Nanobody variants against molybdopterin biosynthesis protein MoeB

The target is the molybdopterin biosynthesis protein MoeB from Occultella.

Target sequence: MAITTGTTWDIVLNAVPTRTTVEQAVSARAAYQDALHSRAVVVDLRPADDRAGSGAIHPDLGAVTIEPRELPTWLVHSGRGTDAILLTQDGTLAAELAAGLDAVGIARTSYVTGGFTAWRTAGLPVITAG

Starting nanobody, numbered sequentially along the chain: EVQLVESGGGLVQPGGSLTLSCAASGFAVSDYITAWYRQAPGKKRELVAGVISETVIHYMDSVKGRFTISRDNAKNSVYLQMNSLRAEDTAVYYCAAFTFLGDFLLYWGQGTLVTVSS

Co-folded model of the target and the binder:
């Protein structure tokens, strides 16, 4: 007798993260405008080493820093899933996380295309540790 | 081999109660977000309740106060206590486990049918 089992993770991974993220993407400039006008909160998911090395979103924009493994908990607890914009260094992980959160129904977030690298290249406000 | 096996579905009258169980094997439920989803005919699958962390539980609005999700790490199982059932709760209920540590991983059970009908 075949035992009912979950779908293999290979099938789910191929169906979910990469193919559905285009609608959740925002440019660094759009994210800046949304944060500036309090329509969104930028969520910096980068580890401390990346922030120390390349800088961080300027504090006046109200960005928050959260480790990726704690992101689902924060989104549920805060209720900010509809106006969170995920930030990673180059946007790749943020896209994957945004798609996964949507697929499981926890949140439909946005993410910054090109990540912090694009933010800095666009000349948007940052702070550097030195 | 990863498995999620649901049980406890059945026919119940409006206002009645059921307990759904999900037995997991091949992984520890404590390492994953574990959740119950449901899918009614012709509708999209929707999240019903989830154990997001040891201290954070999420419920969809329409089941708050009526359904309770719990997780028993020693039995490697997840439960959904459903009280005050309504016709609109009729659906196939699925157990799921997923994680965001590194890559996204998601496992599903095959489902158990709950019918709420006079």
């Amino acid at each position: 007798m075949a035992i009912t089992t979950g779908t293999t993770w290979d099938i789910v991974l191929n169906a979910v993260p990469t193919r559905t993220t285009v609608e959740q993407a925002v440019s660094a400039r759009a994210a800046y405008q949304d944060a500036l006008h309090s329509r969104a909160v930028v969520v910096d998911l980068r580890p401390a080493d990346d922030r120390a090395g390349s800088g961080a979103i300027h504090p006046d924009l109200g960005a928050v820093t959260i480790e990726p493994r704690e992101l689902p908990t924060w989104l549920v607890h805060s209720g900010r899933g509809t106006d969170a914009i995920l930030l990673t260094q180059d946007g790749t992980l943020a896209a994957e996380l945004a798609a996964g959160l949507d697929a499981v129904g926890i949140a439909r977030t946005s993410y910054v295309t090109g990540g912090f690298t694009a933010w800095r290249t666009a000349g948007l406000p940052v702070i550097t540790a030195g | 081999e990863v498995q999620l096996v649901e049980s406890g579905g059945g026919l119940v009258q409006p206002g009645g109660s059921l307990t759904l169980s999900c037995a997991a094997s091949g992984f520890a439920v404590s390492d994953y977000i574990t959740a119950w989803y449901r899918q009614a005919p012709g509708k999209k699958r929707e999240l019903v309740a989830g154990v997001i962390s040891e201290t954070v539980i999420h419920y969809m609005d329409s089941v708050k106060g009526r359904f309770t999700i719990s997780r028993d790490n020693a039995k490697n199982s997840v439960y959904l206590q459903m009280n005050s059932l309504r016709a609109e709760d009729t659906a196939v209920y699925y157990c799921a486990a997923f994680t965001f540590l590194g890559d996204f991983l998601l496992y599903w059970g095959q489902g158990t049918l709950v019918t709420v009908s006079s």

All structures and outcomes here are computed rather than measured, so every effect on binding is a prediction.

Round 1 makes F100→Y + F104→L in the binder's CDR3, and the variant is predicted to bind far worse. In the starting baseline, F100 rests against target P72, L97, G100 and L101, while F104 covers target G100 and V104. The variant cannot be placed reliably. A hydroxyl may be costly to bury in this nonpolar patch, or leucine may cover too little of it, but the two effects cannot be separated. Neither swap is kept.

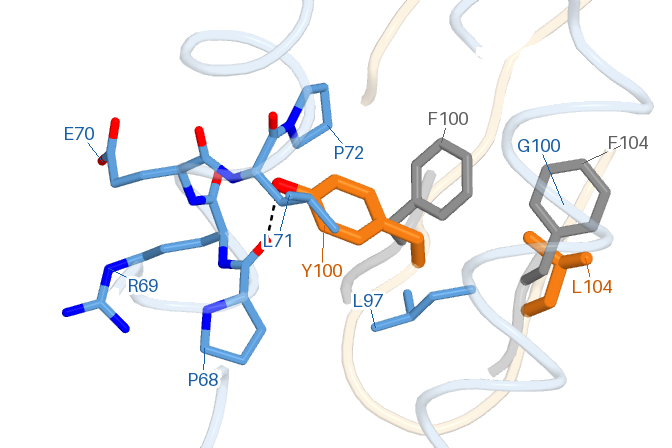
F100→Y + F104→L, with old side chains gray, new ones orange and target residues, including P68, R69, P72 and L97, blue. Each close-up shows one of several predicted models, with close polar atoms joined by dashes; a bond that most other predictions lack is treated as absent in the text.

Round 2 pairs V56→I + F100→T, which the calculation strongly disfavors. Binder V56, in CDR2, lies against target T73 and V76 in the baseline, and the variant has no dependable pose to compare. Small, polar threonine may be a poor substitute for the ring beside target L97 and L101, though the CDR2 swap could share the blame. The baseline stands.

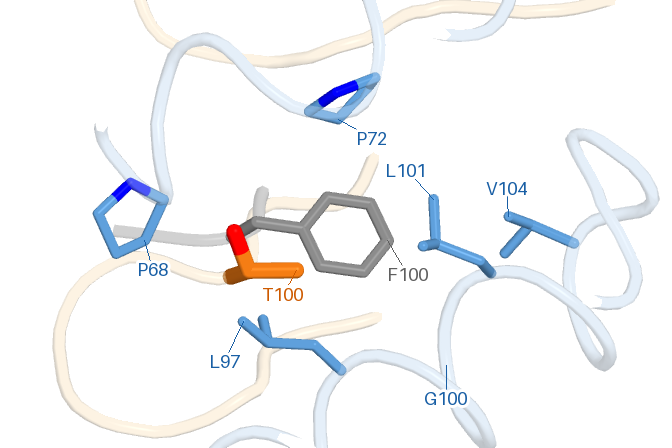
F100→T laid onto the earlier pose, near target P72, L97, L101 and V104.

Round 3 tries I52→F + F98→I, and predicted affinity increases. In CDR2, F52 keeps the isoleucine's contacts with target P72, T73 and V76, reaches target I106 and adds a backbone hydrogen bond to T73. In CDR3, F98 lay against target V104 and I106, whereas I98 only grazes I106. The binder shifts, with its F100 leaving target G100 and L101 for P68 and R69, and its own L101 losing target R69. The new ring may take over nonpolar surface that the old one vacates, although neither swap is tested alone. Both enter the baseline.

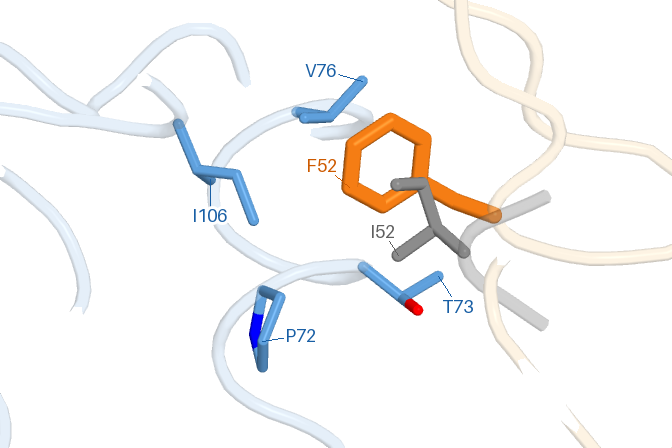
I52→F among target P72, T73, V76 and I106.

Round 4 introduces F100→L + G102→A in CDR3, and the modelled interface deteriorates. Binder F100 met target P68, R69 and L97, with a backbone hydrogen bond to R69. Leucine retains only L97 of these and adds target P72. Binder G102 brushed target L93, while alanine finds no lasting partner. The shifted pose brings binder F104 to target V16 and binder W108 to target L13, apparently without making up the loss. Either leucine's shape or reduced loop flexibility could be responsible, and both swaps are dropped.

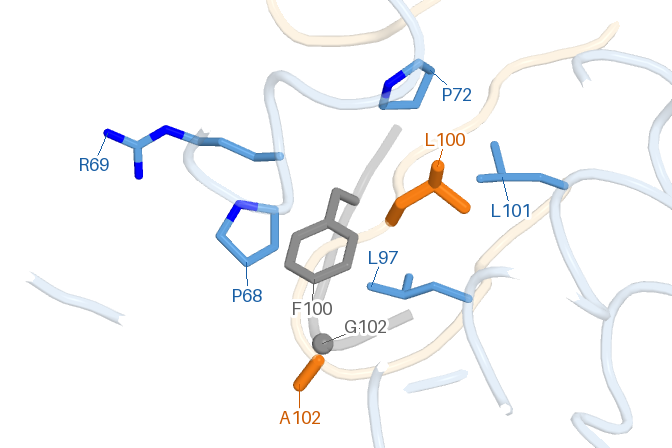
F100→L + G102→A near target P68, R69, P72 and L97.

Round 5 makes L101→D in CDR3, and the variant is predicted to bind better. Neither side chain holds a steady contact with the target, so contacts do not explain the gain. Aspartate may suit an exposed position better, or feel a longer-range attraction to target R69. D101 is carried forward.

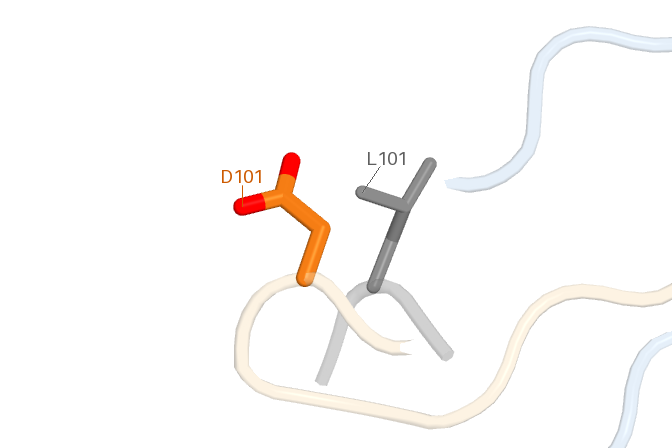
L101→D, with no target residue near enough to be drawn.

Round 6 combines I33→Y + V56→Q, and predicted affinity decreases sharply. Binder I33, in CDR1, sits on target P72, and binder V56 now touches target T73, V76 and H77. No trustworthy pose emerges after the swaps. Both put a longer, more polar group where a compact aliphatic one meets a target helix, so either could spoil the fit. The baseline is unchanged.

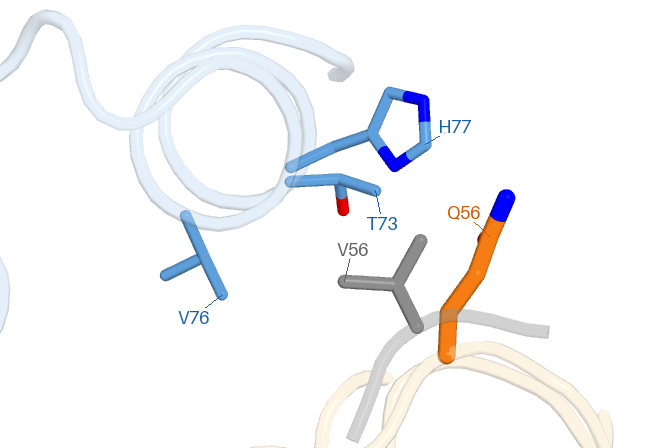
V56→Q laid onto the earlier pose, beside target T73, V76 and H77.

Round 7 tests F100→I, which is favored by the calculation. The phenylalanine leaned on target P68 and R69, with a backbone hydrogen bond to R69. Isoleucine gives up R69 and nestles among target P68, P72 and L97. As the pose adjusts, binder I98 reaches target V104, and binder F104 moves from target P72 to G100 and V104. A compact, branched, fully nonpolar side chain seems to help the whole loop settle. I100 joins the baseline.

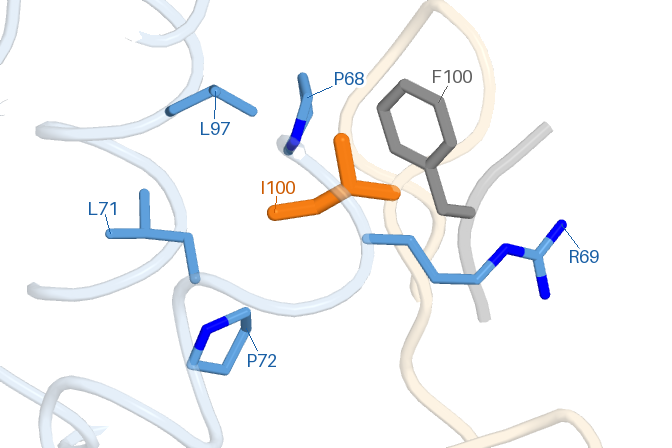
F100→I with target P68, R69, L71, P72 and L97.

Round 8 applies I100→F + L106→F in CDR3, a pair predicted to be very harmful. Binder F106 keeps the leucine's contact with target V104 and adds target V12, plus a backbone-to-backbone hydrogen bond with target T7. Meanwhile binder F100 returns to target P68 and R69, and the contacts that binder I98 and F104 gained in round 7 disappear. That reversal plausibly explains part of the loss, leaving the effect of F106 itself unknown. Neither swap is retained.

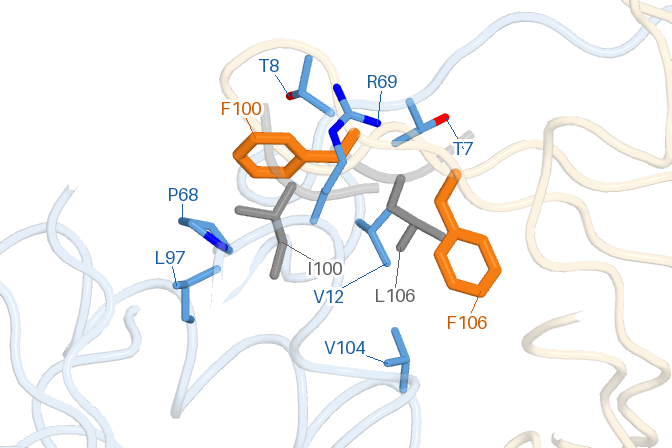
I100→F + L106→F with target T7, V12, P68, R69 and V104.

Round 9 makes D31→Y in CDR1, and predicted affinity is about the same. The pose moves, but both residues form a backbone hydrogen bond to target R69. A bond made through the main chain can plausibly survive a very different side chain. The baseline keeps D31.

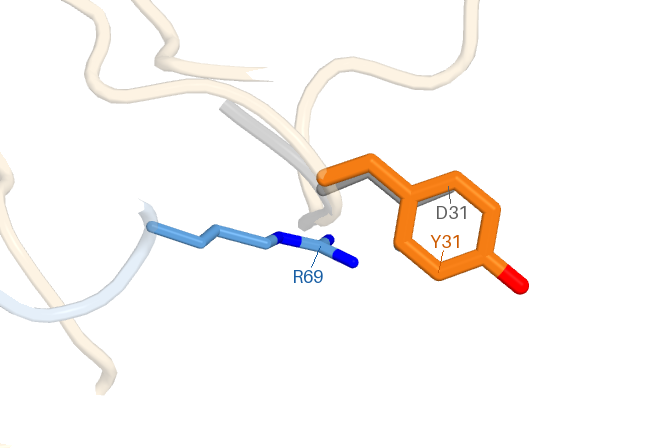
D31→Y beside target R69.

Round 10 tries S53→R in CDR2, and the calculation disfavors it heavily. The serine only skims target T73, and with arginine the model finds no convincing placement. A long cationic side chain may lack room here or be repelled by target R69, but there are no new contacts to confirm either idea. S53 stays.

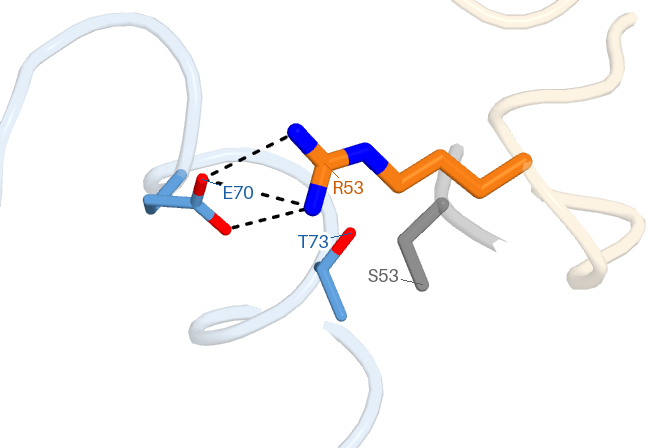
S53→R near target E70 and T73.

Round 11 introduces D103→G in CDR3, and the modelled interface improves. The aspartate held its negative charge close to that of target E96. Glycine makes only light contact with target L93, E96 and L97, and in the adjusted pose binder Y107 comes to rest on target W9. Relief of charge repulsion is the likeliest reason, perhaps helped by a closer approach once the side chain is gone. G103 becomes part of the baseline.

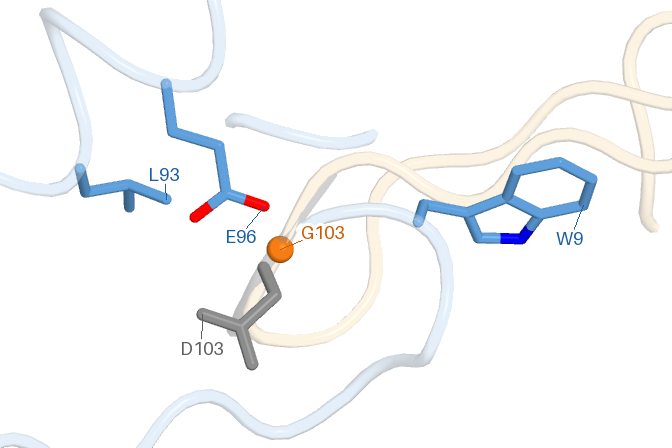
D103→G with target W9, L93 and E96.

Round 12 tests D101→A, and the variant is predicted to bind much worse. Binder D101 by now lightly touches target R69. Alanine has no persistent contact, and the pose shifts so that binder Y107 leaves target W9. Aspartate has now outranked both leucine and alanine, which suggests that its charge or its influence on loop shape matters more than so faint a contact implies. D101 remains.

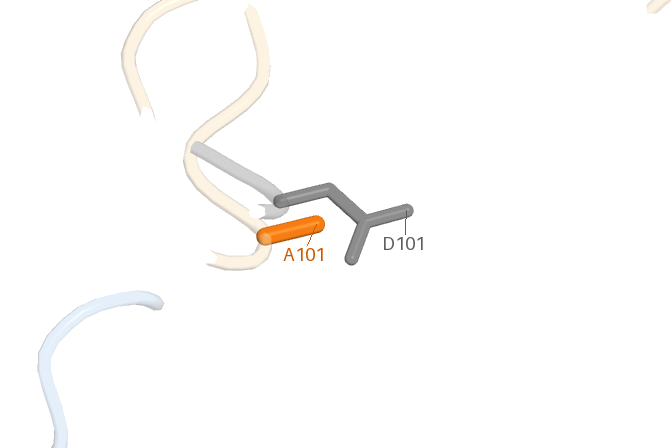
D101→A, with the old binder laid onto the new pose and no target residue close enough to draw.

Round 13 makes T99→S in CDR3, and predicted affinity falls steeply. Threonine hydrogen-bonds to target R69. Serine also has a hydroxyl but fails to engage the target steadily, and binder V56 loses target H77 as the pose moves. The threonine's methyl group may hold the hydroxyl, or the loop itself, in position for the bond. The swap is discarded.

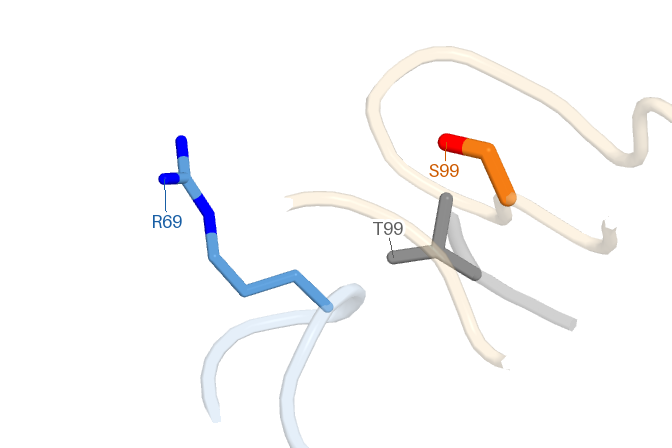
T99→S beside target R69.

Round 14 tries I33→F in CDR1, which is predicted to be harmful. Isoleucine rests on target P72, whereas the larger ring makes no stable contact. In the altered pose, binder I100 gains target L71 but binder Y107 loses target W9. The site may be too tight for an aromatic ring, a reading also consistent with the tyrosine in round 6. I33 is retained.

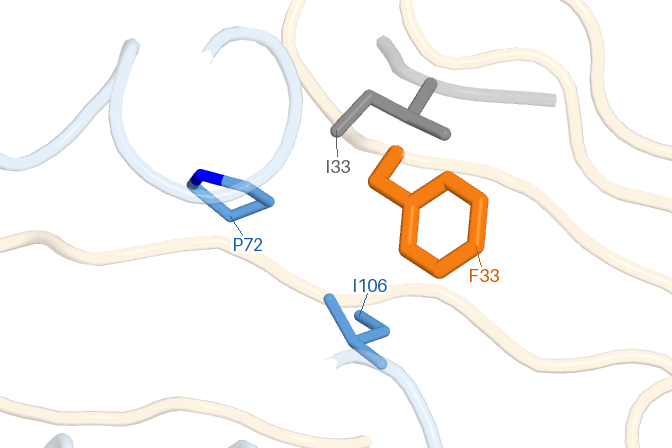
I33→F near target P72 and I106.

Round 15 makes L105→V in CDR3, and the swap is predicted to be harmless, though it brings no clear gain. Leucine lies against target W9. The shorter valine loses that contact, and binder Y107 also parts from W9 as the pose shifts. These particular contacts therefore appear dispensable. The baseline keeps L105.

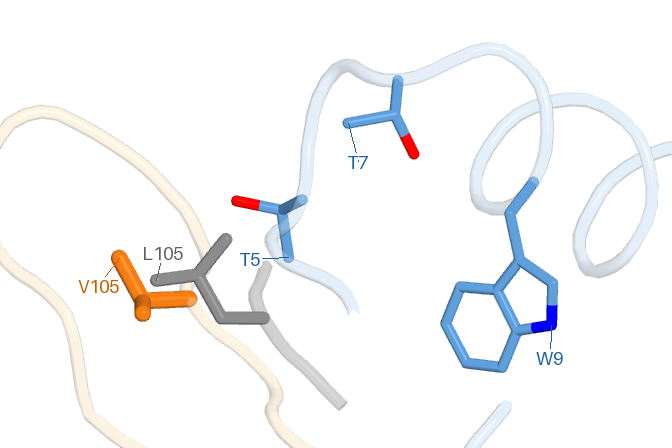
L105→V with target T5, T7 and W9.

Round 16 combines I100→F + Y107→I in CDR3, and the modelled interface deteriorates severely. Compared with isoleucine, F100 loses target P68, keeps P72 and L97, and adds target G100, L101 and I106. Binder I107 trades the tyrosine's contact with target W9 for a glancing one with target I3. Binder D101 moves onto target R69, but binder V56, H58 and F104 lose target H77, V76 and L97, respectively. The ring may gain its contacts at the expense of the wider fit, although Y107→I could also contribute. Both are set aside.

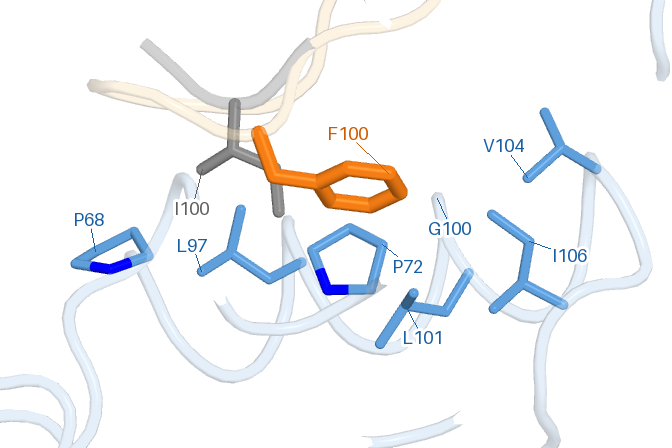
I100→F, with the old binder laid onto the new pose, among target P68, P72, L97, L101 and I106.

Round 17 tests V56→Y in CDR2, and the variant is predicted to bind worse. Valine touches target T73 and H77, and tyrosine keeps both while adding target V76. The binder shifts, so that its I100 gains target L71, its F104 loses target L97 and its Y107 loses target W9. Extra bulk in CDR2 seems to disturb the seating of CDR3. V56 stays.

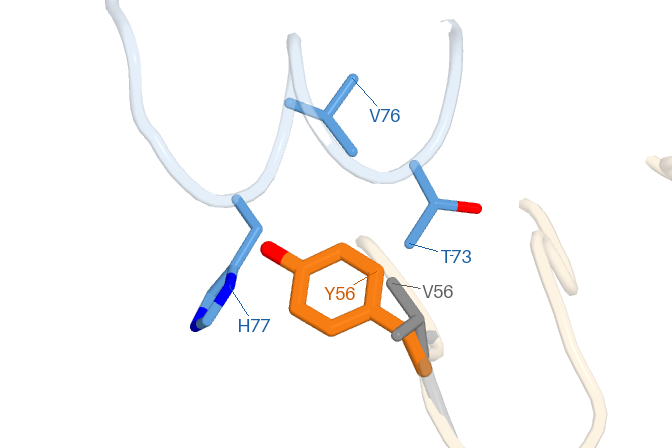
V56→Y, with the old binder laid onto the new pose, beside target T73, V76 and H77.

Round 18 makes L105→M, and predicted affinity decreases greatly. Methionine does not hold the leucine's contact with target W9, and binder Y107 loses W9 too. Valine shed the same contacts without penalty, so they cannot by themselves explain this result. Here binder F104 also leaves target L97, hinting that the longer, flexible side chain unsettles its neighbor. The swap is not adopted.

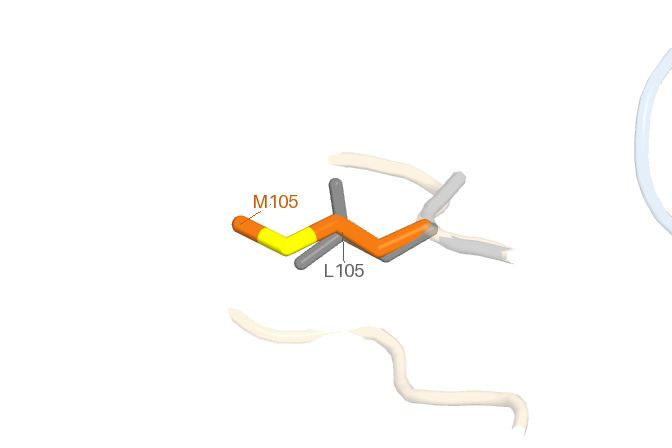
L105→M, with the old binder laid onto the new pose and no target residue within drawing range.

The best design of the series is the baseline from round 11, which carries I52→F + F98→I + F100→I + L101→D + D103→G. It is predicted to bind far better than the start, and its interface is modelled with confidence.

Final sequence: EVQLVESGGGLVQPGGSLTLSCAASGFAVSDYITAWYRQAPGKKRELVAGVFSETVIHYMDSVKGRFTISRDNAKNSVYLQMNSLRAEDTAVYYCAAITIDGGFLLYWGQGTLVTVSS

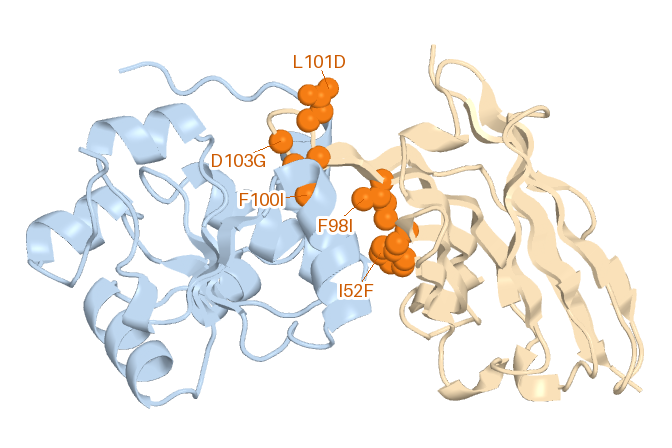
The whole final complex, with the target pale blue, the binder pale orange and side chains that differ from the start as orange spheres.

The predictions favor a binder that covers the target's largely nonpolar helical surface, around P72, V76, L97 and V104, with side chains of well-matched size. Binder F52 spans target P72, T73, V76 and I106, and is favored together with the smaller I98. Binder F104 lies across target L13 and the helix from E96 to V104. Compact, branched residues are preferred at binder I33, V56 and I100. Framework Y37 hydrogen-bonds to the backbone of target V104 and binder H58 touches target V76, though neither is varied. Binder L105, L106 and Y107 gather around target W9, with valine tolerated at 105.

Near target R69, the calculation favors threonine at binder position 99 and aspartate at 101, while position 31 accepts aspartate or tyrosine. Beside target E96, it prefers glycine to aspartate at binder position 103. The predictions argue against aromatic rings at binder positions 33, 56 and 100, arginine at 53, serine at 99, leucine or alanine at 101 and methionine at 105. Extra contacts at one position are not expected to help when the rest of the binder is displaced to make them.